# Mutations in an antibody Fv against Kibdelosporangium polyketide cyclase

Target sequence: MVTSIVIDAPPDRVWHVLTAFDQYGRWHPTLEIRRGEPVPGSPIQMRIAAGTAAERAAEGTVLEATANHVLSWEGGMPGLLYGHHRFELAEQDGRTHLTNRESFTGSMVAEVMAGGREVLLAEFDAANQALKAYAEA

Starting Fv, with VH and VL each numbered sequentially: VH: QVQLVQSGAEVRKPGASVKVSCKASGDNFIAYKISWVRQAPGQGLEWMGGIIPLFKTTNYAQAFQGRVTITANESTSTAYMELSSLRSEDTAIYYCARNLALWETIGYWGAGTLVTVSS VL: DIQMTQSPSTLSASIGDRVTITCRASEGISNLLAWYQQKPGKAPKLLIYKASTLQSGAPSRFSGSGSGTDFTLTISSLQPDDFATYYCQQYKAKSLTFGGGTKLEIK

The two are predicted to dock like this:
Amino acid sequence: MVTSIVIDAPPDRVWHVLTAFDQYGRWHPTLEIRRGEPVPGSPIQMRIAAGTAAERAAEGTVLEATANHVLSWEGGMPGLLYGHHRFELAEQDGRTHLTNRESFTGSMVAEVMAGGREVLLAEFDAANQALKAYAEA
Amino acid sequence: QVQLVQSGAEVRKPGASVKVSCKASGDNFIAYKISWVRQAPGQGLEWMGGIIPLFKTTNYAQAFQGRVTITANESTSTAYMELSSLRSEDTAIYYCARNLALWETIGYWGAGTLVTVSS
Amino acid sequence: DIQMTQSPSTLSASIGDRVTITCRASEGISNLLAWYQQKPGKAPKLLIYKASTLQSGAPSRFSGSGSGTDFTLTISSLQPDDFATYYCQQYKAKSLTFGGGTKLEIK
Repeated sequence: MVTSIVIDAPPDRVWHVLTAFDQYGRWHPTLEIRRGEPVPGSPIQMRIAAGTAAERAAEGTVLEATANHVLSWEGGMPGLLYGHHRFELAEQDGRTHLTNRESFTGSMVAEVMAGGREVLLAEFDAANQALKAYAEA
Repeated sequence: QVQLVQSGAEVRKPGASVKVSCKASGDNFIAYKISWVRQAPGQGLEWMGGIIPLFKTTNYAQAFQGRVTITANESTSTAYMELSSLRSEDTAIYYCARNLALWETIGYWGAGTLVTVSS
Repeated sequence: DIQMTQSPSTLSASIGDRVTITCRASEGISNLLAWYQQKPGKAPKLLIYKASTLQSGAPSRFSGSGSGTDFTLTISSLQPDDFATYYCQQYKAKSLTFGGGTKLEIK
């Protein structure tokens, strides 16, 4: 699952917003980060789809935090439903091309993704738009 | 084919508790929300709360917070609703219900369990 | 909680009539609105979800419309089997709420 957006701000500005885990509630429409640091190996605790009928907790680990380039983490229920989330930043004429992707593994993926793919894509697009608005302000 | 089989009718005195069960047939029990909805005689539908076992997420309606406990046993594909400190106005039919799909609304309903609270 | 206001509470109609039932949310719920039919002594039955998607097995004379705060259920030509109570329900918030119901009776 992959979405992208062009943000009219340099990559270091976008990076600062993405790595301020304690500030996600100020801009992100549905994700809160309850615990974690933007460093590889850090545990991360999230509330996903916050305030909606699909609200759920997720726990995992930060995988990569390469300044101005890649932020990724993994989380969920190993063997059942486990996500790998990746933000990729590329500079584009003083702007940032953001790629926002997630893949899932586990025995329940097919069942969860039945009807859920469109919901997740809409959440990713809304989050990309919110990040753009926040980073450009 | 989803079927939800509920436990039988219950009679309780005020101040007691009641626990209703709901056994779900079909695959992938843990991936679906099980909700509990009650209906007092001649009244409308009232959502009490629900559970998504896969996410270990339980939500309760504000009116029932502190009195209702919803649990699930994944090995038996069974959800439970326990209501404590019963009052006569808790006399109702209690339905369990499963979402049509994880991200959708309620699509399948049990037949209901009558709980009568009388002194 | 999101309050759902349903009107009318009771509706009398004849076989063959076009019937419209309305539902208003206290705040925007996008298209996350469902309609249920309930007959006496029976559990509710899903008719429509996502405001306008007809559930498999529901008669094509049922349709739903609306988004945001204002929604309608329409029965294009009322049949004897349609005399029941109808409930709207939002599923945007984690706390689900139902409308008060519309009892559809024979005139």

All structures here, and all judgments of how a mutation affects binding, are computed rather than measured.

1. The starting Fv is the first template. VH Y32A trims a CDR-H1 tyrosine that lies against target Glu111 and hydrogen-bonds to it. When this mutation is introduced, predicted binding declines. The mutant cannot be placed reliably on the target, so its contacts are unknown, but alanine is probably too short to reach Glu111. VH Tyr32 stays.

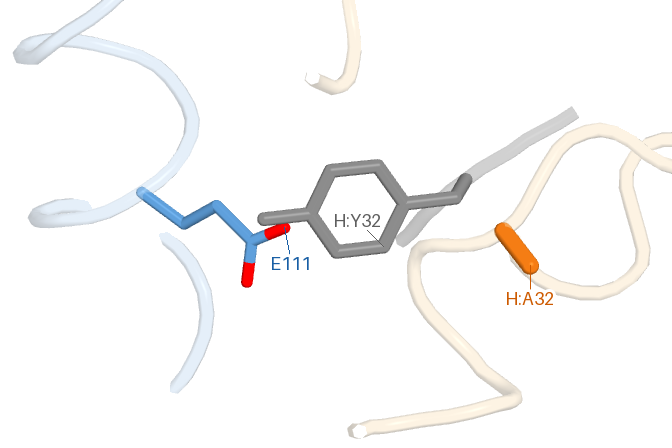
VH Y32A beside target Glu111, with the old side chain in gray, the new one in orange and the target in blue. In every panel, a dashed line is a polar contact in that particular model; some don't hold up in repeat predictions, and the text doesn't count them.

2. VH L102Y replaces a CDR-H3 leucine that touches only target Val112. This mutant is predicted to bind better and becomes the template. The tyrosine meets target Arg56, Leu81, Met108 and Val112, hydrogen-bonds to Arg56, and bonds to Glu111 through its backbone. VL Lys94 also gains a backbone hydrogen bond with target Gly51. The ring probably spans a largely hydrophobic patch that leucine only partly covers.

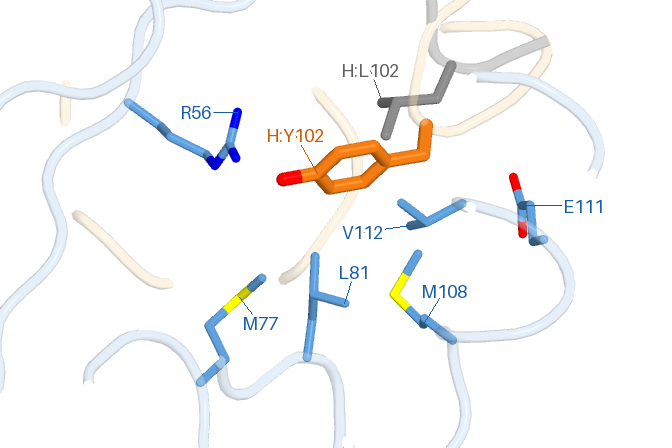
VH L102Y among target Arg56, Met77, Leu81, Met108, Glu111 and Val112.

3. VH Y102L takes that ring back off its patch, while VL L96W enlarges a CDR-L3 residue that only grazes target Ala53. After these mutations, modelled affinity is lower, and the template stands. The pose shifts, VH Leu102 again reaches only target Val112, and VL Trp96 finds no consistent partner. Losing the ring is the likely cost, though the tryptophan's own effect is not isolated.

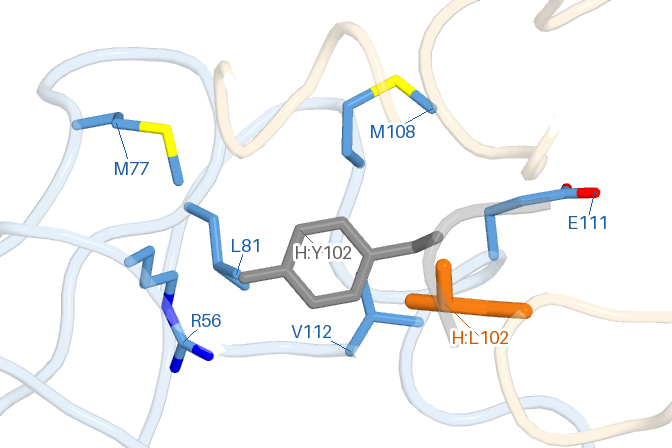
VH Y102L with target Arg56, Leu81, Met108 and Val112.

4. VH F55M changes a CDR-H2 phenylalanine resting on target Arg56, Ala57 and Met77, and VH Y102K replaces the tyrosine between target Arg56 and the hydrophobic patch. Predicted engagement of the target wanes sharply, and neither mutation is kept. No dependable pose emerges. Lysine plausibly suits neither the nonpolar surface nor the nearby positive charge, but this mutant alone cannot separate the two changes.

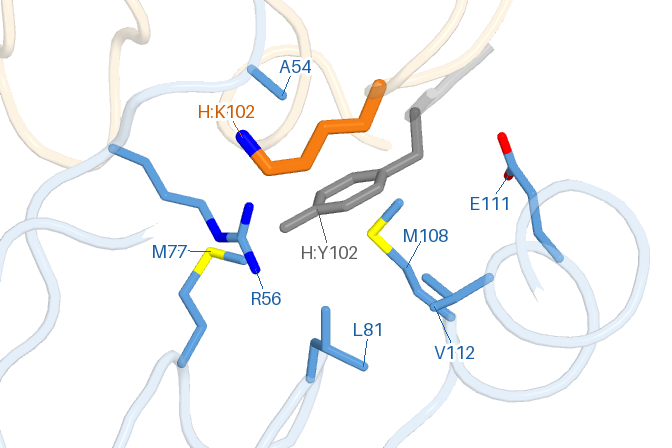
VH Y102K laid onto the template's pose, near target Arg56, Leu81, Met108, Glu111 and Val112.

5. VH Y32F removes the hydroxyl from a tyrosine that, in this template, touches target Met108 and hydrogen-bonds to Glu111. The sequence containing it is expected to bind about as tightly, so the template is unchanged. Phenylalanine contacts both target residues without the hydrogen bond. Taken with the alanine result, this suggests that reaching the target helix matters more than the hydroxyl does.

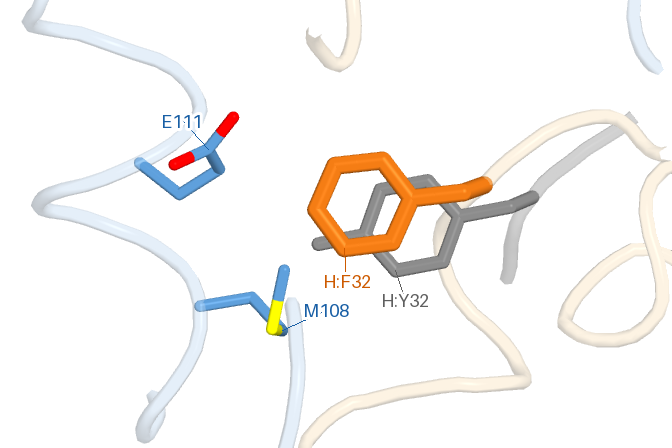
VH Y32F next to target Met108 and Glu111.

6. In CDR-H2, VH L54I alters a leucine lying on target Met77, and VH T57L replaces a threonine that just brushes target Arg47 and Ala57. Engineered into the template, the pair tightens predicted binding and is carried forward. VH Ile54 still meets Met77, while VH Leu57 settles against target Arg47 and Arg56, although VH Tyr102 loses its hydrogen bond to Arg56. Leucine may help by covering the arginines' hydrocarbon stems, but either mutation could contribute.

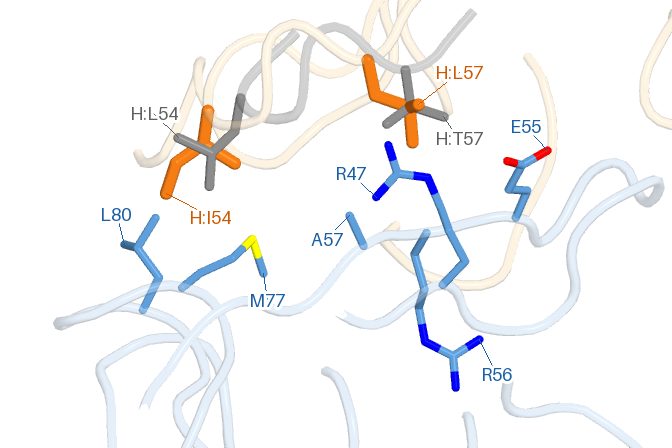
VH L54I and T57L with target Arg47, Arg56, Ala57 and Met77.

7. VL K92D and K94L replace two CDR-L3 lysines, the first sharing a backbone hydrogen bond with target Ala53 and the second lying against target Gly51 and Thr52. When both are introduced, computed binding declines steeply, and the lysines stay. The mutant has no trustworthy pose. The more negative loop may be unwelcome near target Glu55, which forms a salt bridge with VL Lys94 in the starting design.

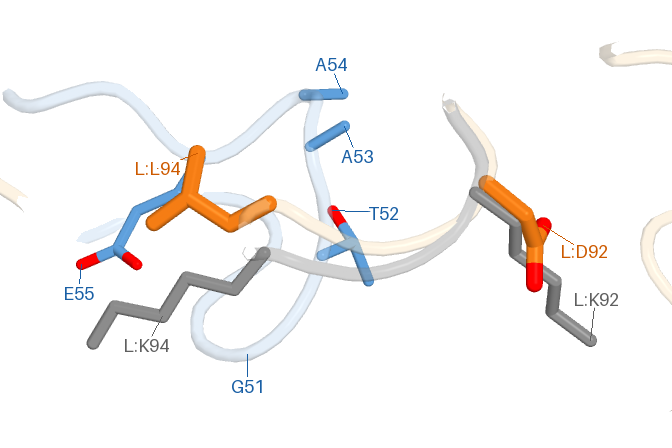
VL K92D and K94L laid onto the template's pose, beside target Gly51 through Glu55.

8. VH F55I replaces a ring now touching target Ala57, Ala58, Gly76 and Met77. With it, VH W103F shrinks a CDR-H3 tryptophan that covers target Arg56, Val112, Gly115, Gly116 and Leu120 and hydrogen-bonds to the Val112 backbone. This mutant is predicted to bind far worse and is dropped. Its placement is too uncertain to read contacts from. Helical glycines leave room for a broad ring, and reducing two large side chains at once may sacrifice too much packing.

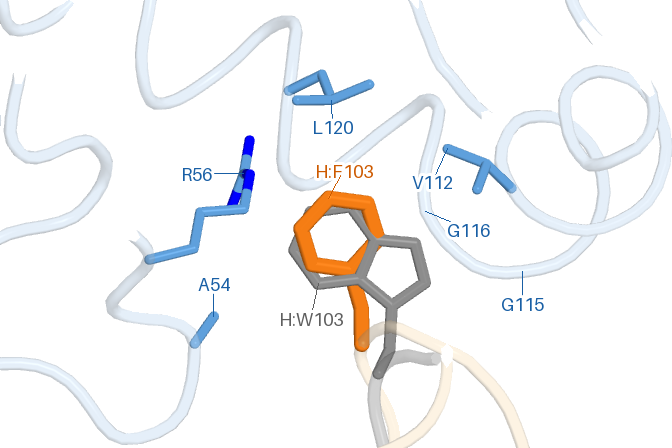
VH W103F with target Arg56, Val112, Gly115, Gly116 and Leu120.

9. VH N28L changes a CDR-H1 asparagine that sits against target Leu80 and Met108. After the mutation, predicted affinity is lower, so the asparagine remains. Leucine keeps the Met108 contact but loses Leu80. Although both neighbours are hydrophobic, asparagine's shape or its influence on the loop may count for more than added hydrophobicity.

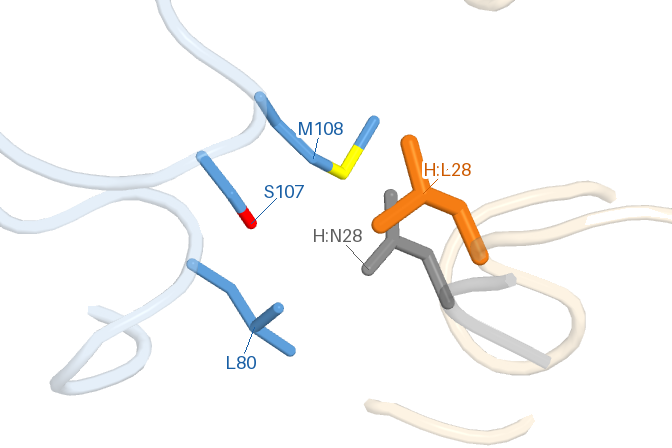
VH N28L near target Leu80, Ser107 and Met108.

10. VL K92S shortens the lysine whose backbone pairs with that of target Ala53. Modelled engagement wanes, and the template keeps its lysine. Serine makes the same backbone hydrogen bond, and VH Leu57 gains a contact with target Glu55, so the contacts do not explain the decline. Charge or loop conformation may be involved.

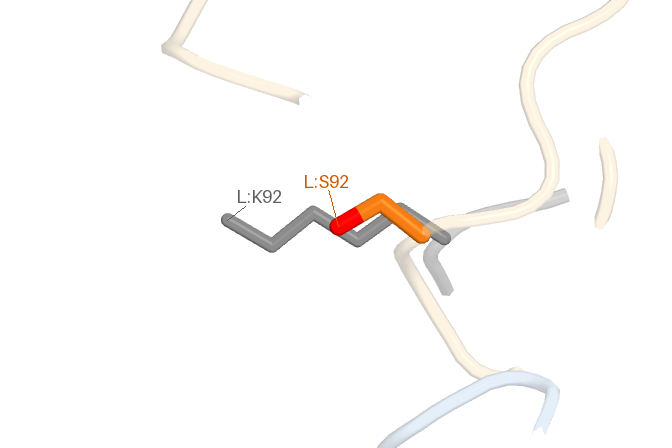
VL K92S, with no target residue close enough to be drawn.

11. VH Y102N puts a small polar residue in place of the tyrosine that touches target Arg56, Leu81, Met108 and Val112 and bonds through its backbone to Glu111. The resulting sequence is predicted to bind more loosely and is set aside. Asparagine only skims target Ala54 and Arg56. New contacts elsewhere, including a salt bridge from VH Arg98 to target Glu111, apparently cannot make up for uncovering the hydrophobic patch.

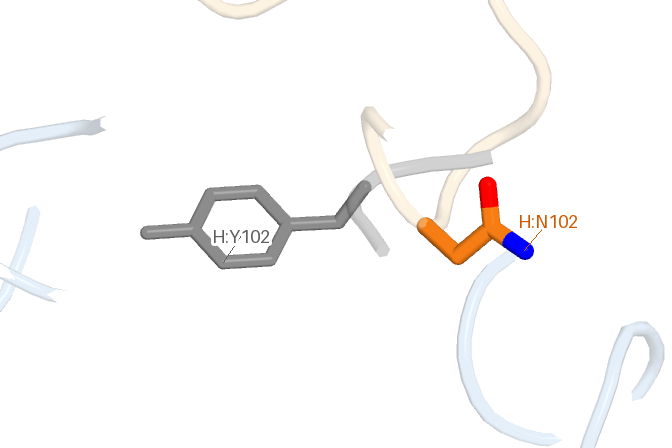
VH Y102N, with the template laid onto the mutant's pose and no target residue near enough to be drawn.

12. VH Y32R replaces the tyrosine on target Met108 and Glu111, and VH W103F replaces the tryptophan lying along the target helix from Val112 to Leu120. Built into the template, the pair roughly preserves predicted binding and is not adopted. The pose shifts: VH Arg32 forms a salt bridge with target Glu111, and VH Phe103 meets target Ala54, Arg56, Met113, Gly116 and Val119. The salt bridge may offset the smaller ring, or both changes may be nearly neutral.

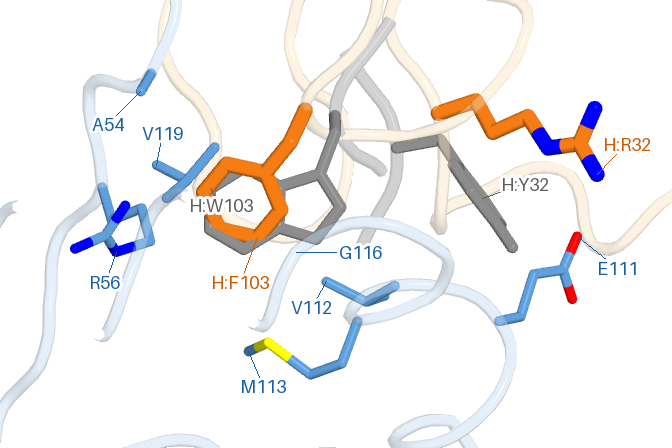
VH Y32R and W103F with target Arg56, Glu111, Met113, Gly116 and Val119.

13. VH F55M replaces the ring on target Ala57, Ala58, Gly76 and Met77, while VH Y102F removes the hydroxyl from the ring on target Arg56, Leu81, Met108 and Val112. This mutant is computed to bind better and becomes the template. VH Met55 lies against target Arg56 and Ala57. VH Phe102 loses Met108 but keeps its other three partners and the backbone bond to target Glu111. The hydroxyl, no longer bonded to Arg56, may have been costly to bury, though the gain cannot be assigned to either mutation. The result also points to lysine as the likelier problem in mutant 4.

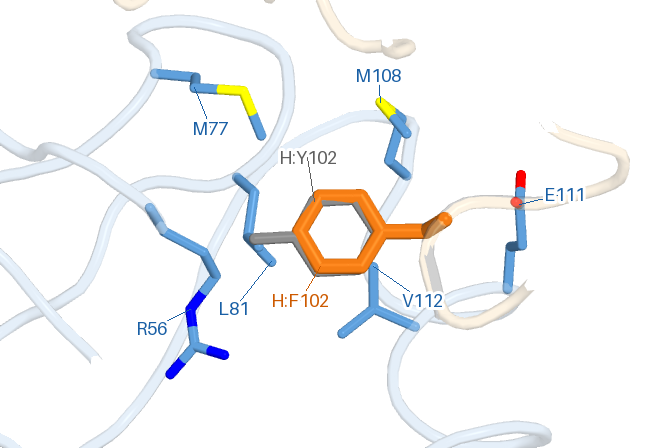
VH Y102F among target Arg56, Leu81, Met108, Glu111 and Val112.

14. VH N28S shortens the asparagine touching target Met108, and VH L57T reverts the leucine now resting on target Glu55 and Arg56. After these mutations, expected affinity is much lower, and the template stands. VH Ser28 has no stable target contact, and VH Thr57 scarcely reaches target Arg47, Glu55 and Ala57. Weakening two separate parts of the interface probably accounts for the large drop.

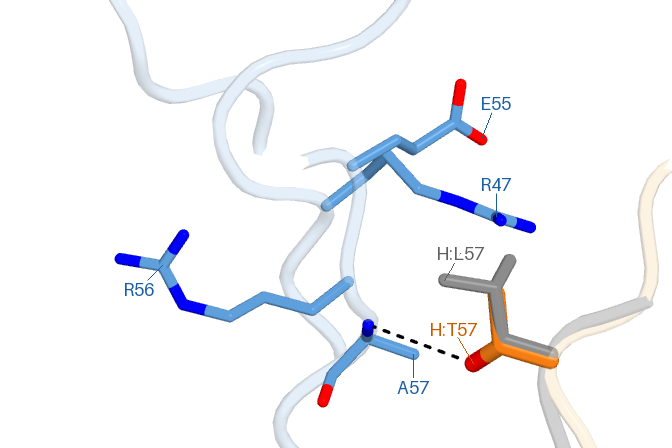
VH L57T beside target Arg47, Glu55, Arg56 and Ala57.

15. VH I54L and L57T restore the starting residues in place of the isoleucine on target Met77 and the leucine on target Glu55 and Arg56. Predicted engagement wanes, and neither reversion is kept. VH Leu54 touches target Met77 and Leu80, and VH Thr57 hydrogen-bonds to the target Ala57 backbone. However, VH Met55 loses target Ala57 and VH Phe102 loses target Arg56, suggesting that packing along this strand is worth more than the new hydrogen bond.

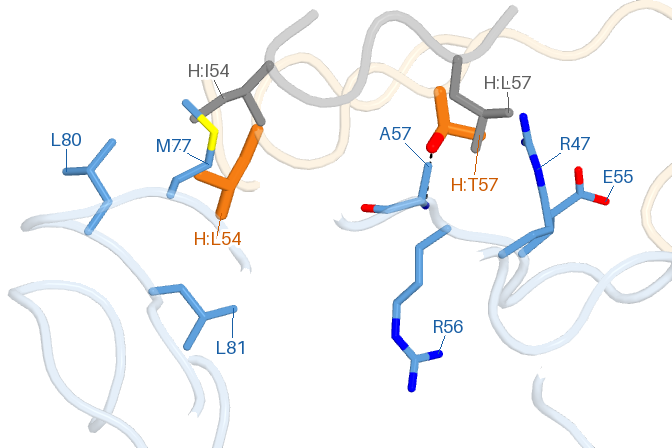
VH I54L and L57T with target Glu55, Arg56, Ala57, Met77 and Leu80.

The best design is mutant 13, which differs from the start by VH L54I, F55M, T57L and L102F. It is predicted to bind far better than the starting Fv, and its interface is modelled with moderate confidence.

Final sequence: VH: QVQLVQSGAEVRKPGASVKVSCKASGDNFIAYKISWVRQAPGQGLEWMGGIIPIMKLTNYAQAFQGRVTITANESTSTAYMELSSLRSEDTAIYYCARNLAFWETIGYWGAGTLVTVSS VL: DIQMTQSPSTLSASIGDRVTITCRASEGISNLLAWYQQKPGKAPKLLIYKASTLQSGAPSRFSGSGSGTDFTLTISSLQPDDFATYYCQQYKAKSLTFGGGTKLEIK

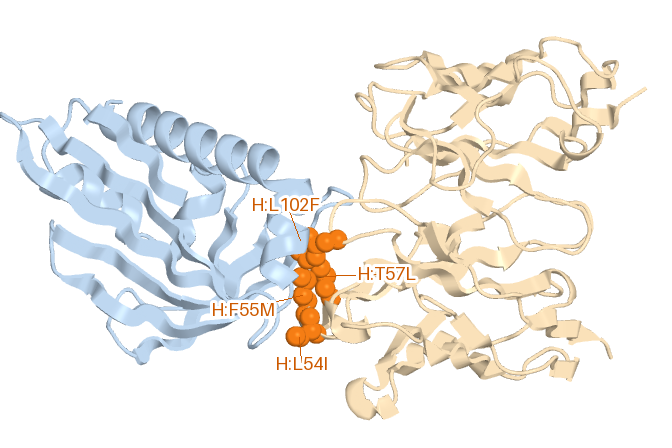
The whole final complex, with the target in pale blue, the Fv in pale orange and the side chains that differ from the start as orange spheres.

Against this target, the predictions most clearly favor an aromatic ring at VH 102, set against target Arg56, Leu81 and Val112. Next to it, VH Trp103 covers the target helix around Gly115 and Gly116, and phenylalanine holds level there only in the mutant that also carries VH Arg32. VH 32 appears to need a side chain long enough to reach target Glu111. In CDR-H2, the favored combination is hydrophobic, with VH Ile54, Met55 and Leu57 over target Met77 and Glu55 through Ala57, although none is tested alone.

The predictions also favor keeping VH Asn28 near target Met108, and VL Lys92 and Lys94 along the target loop from Gly51 to Ala53. They argue against leucine, asparagine and probably lysine at VH 102, alanine at VH 32, leucine at VH 28, and stripping positive charge from CDR-L3. Pairing VH F55I with W103F is disfavored, as are both combinations that return threonine to VH 57.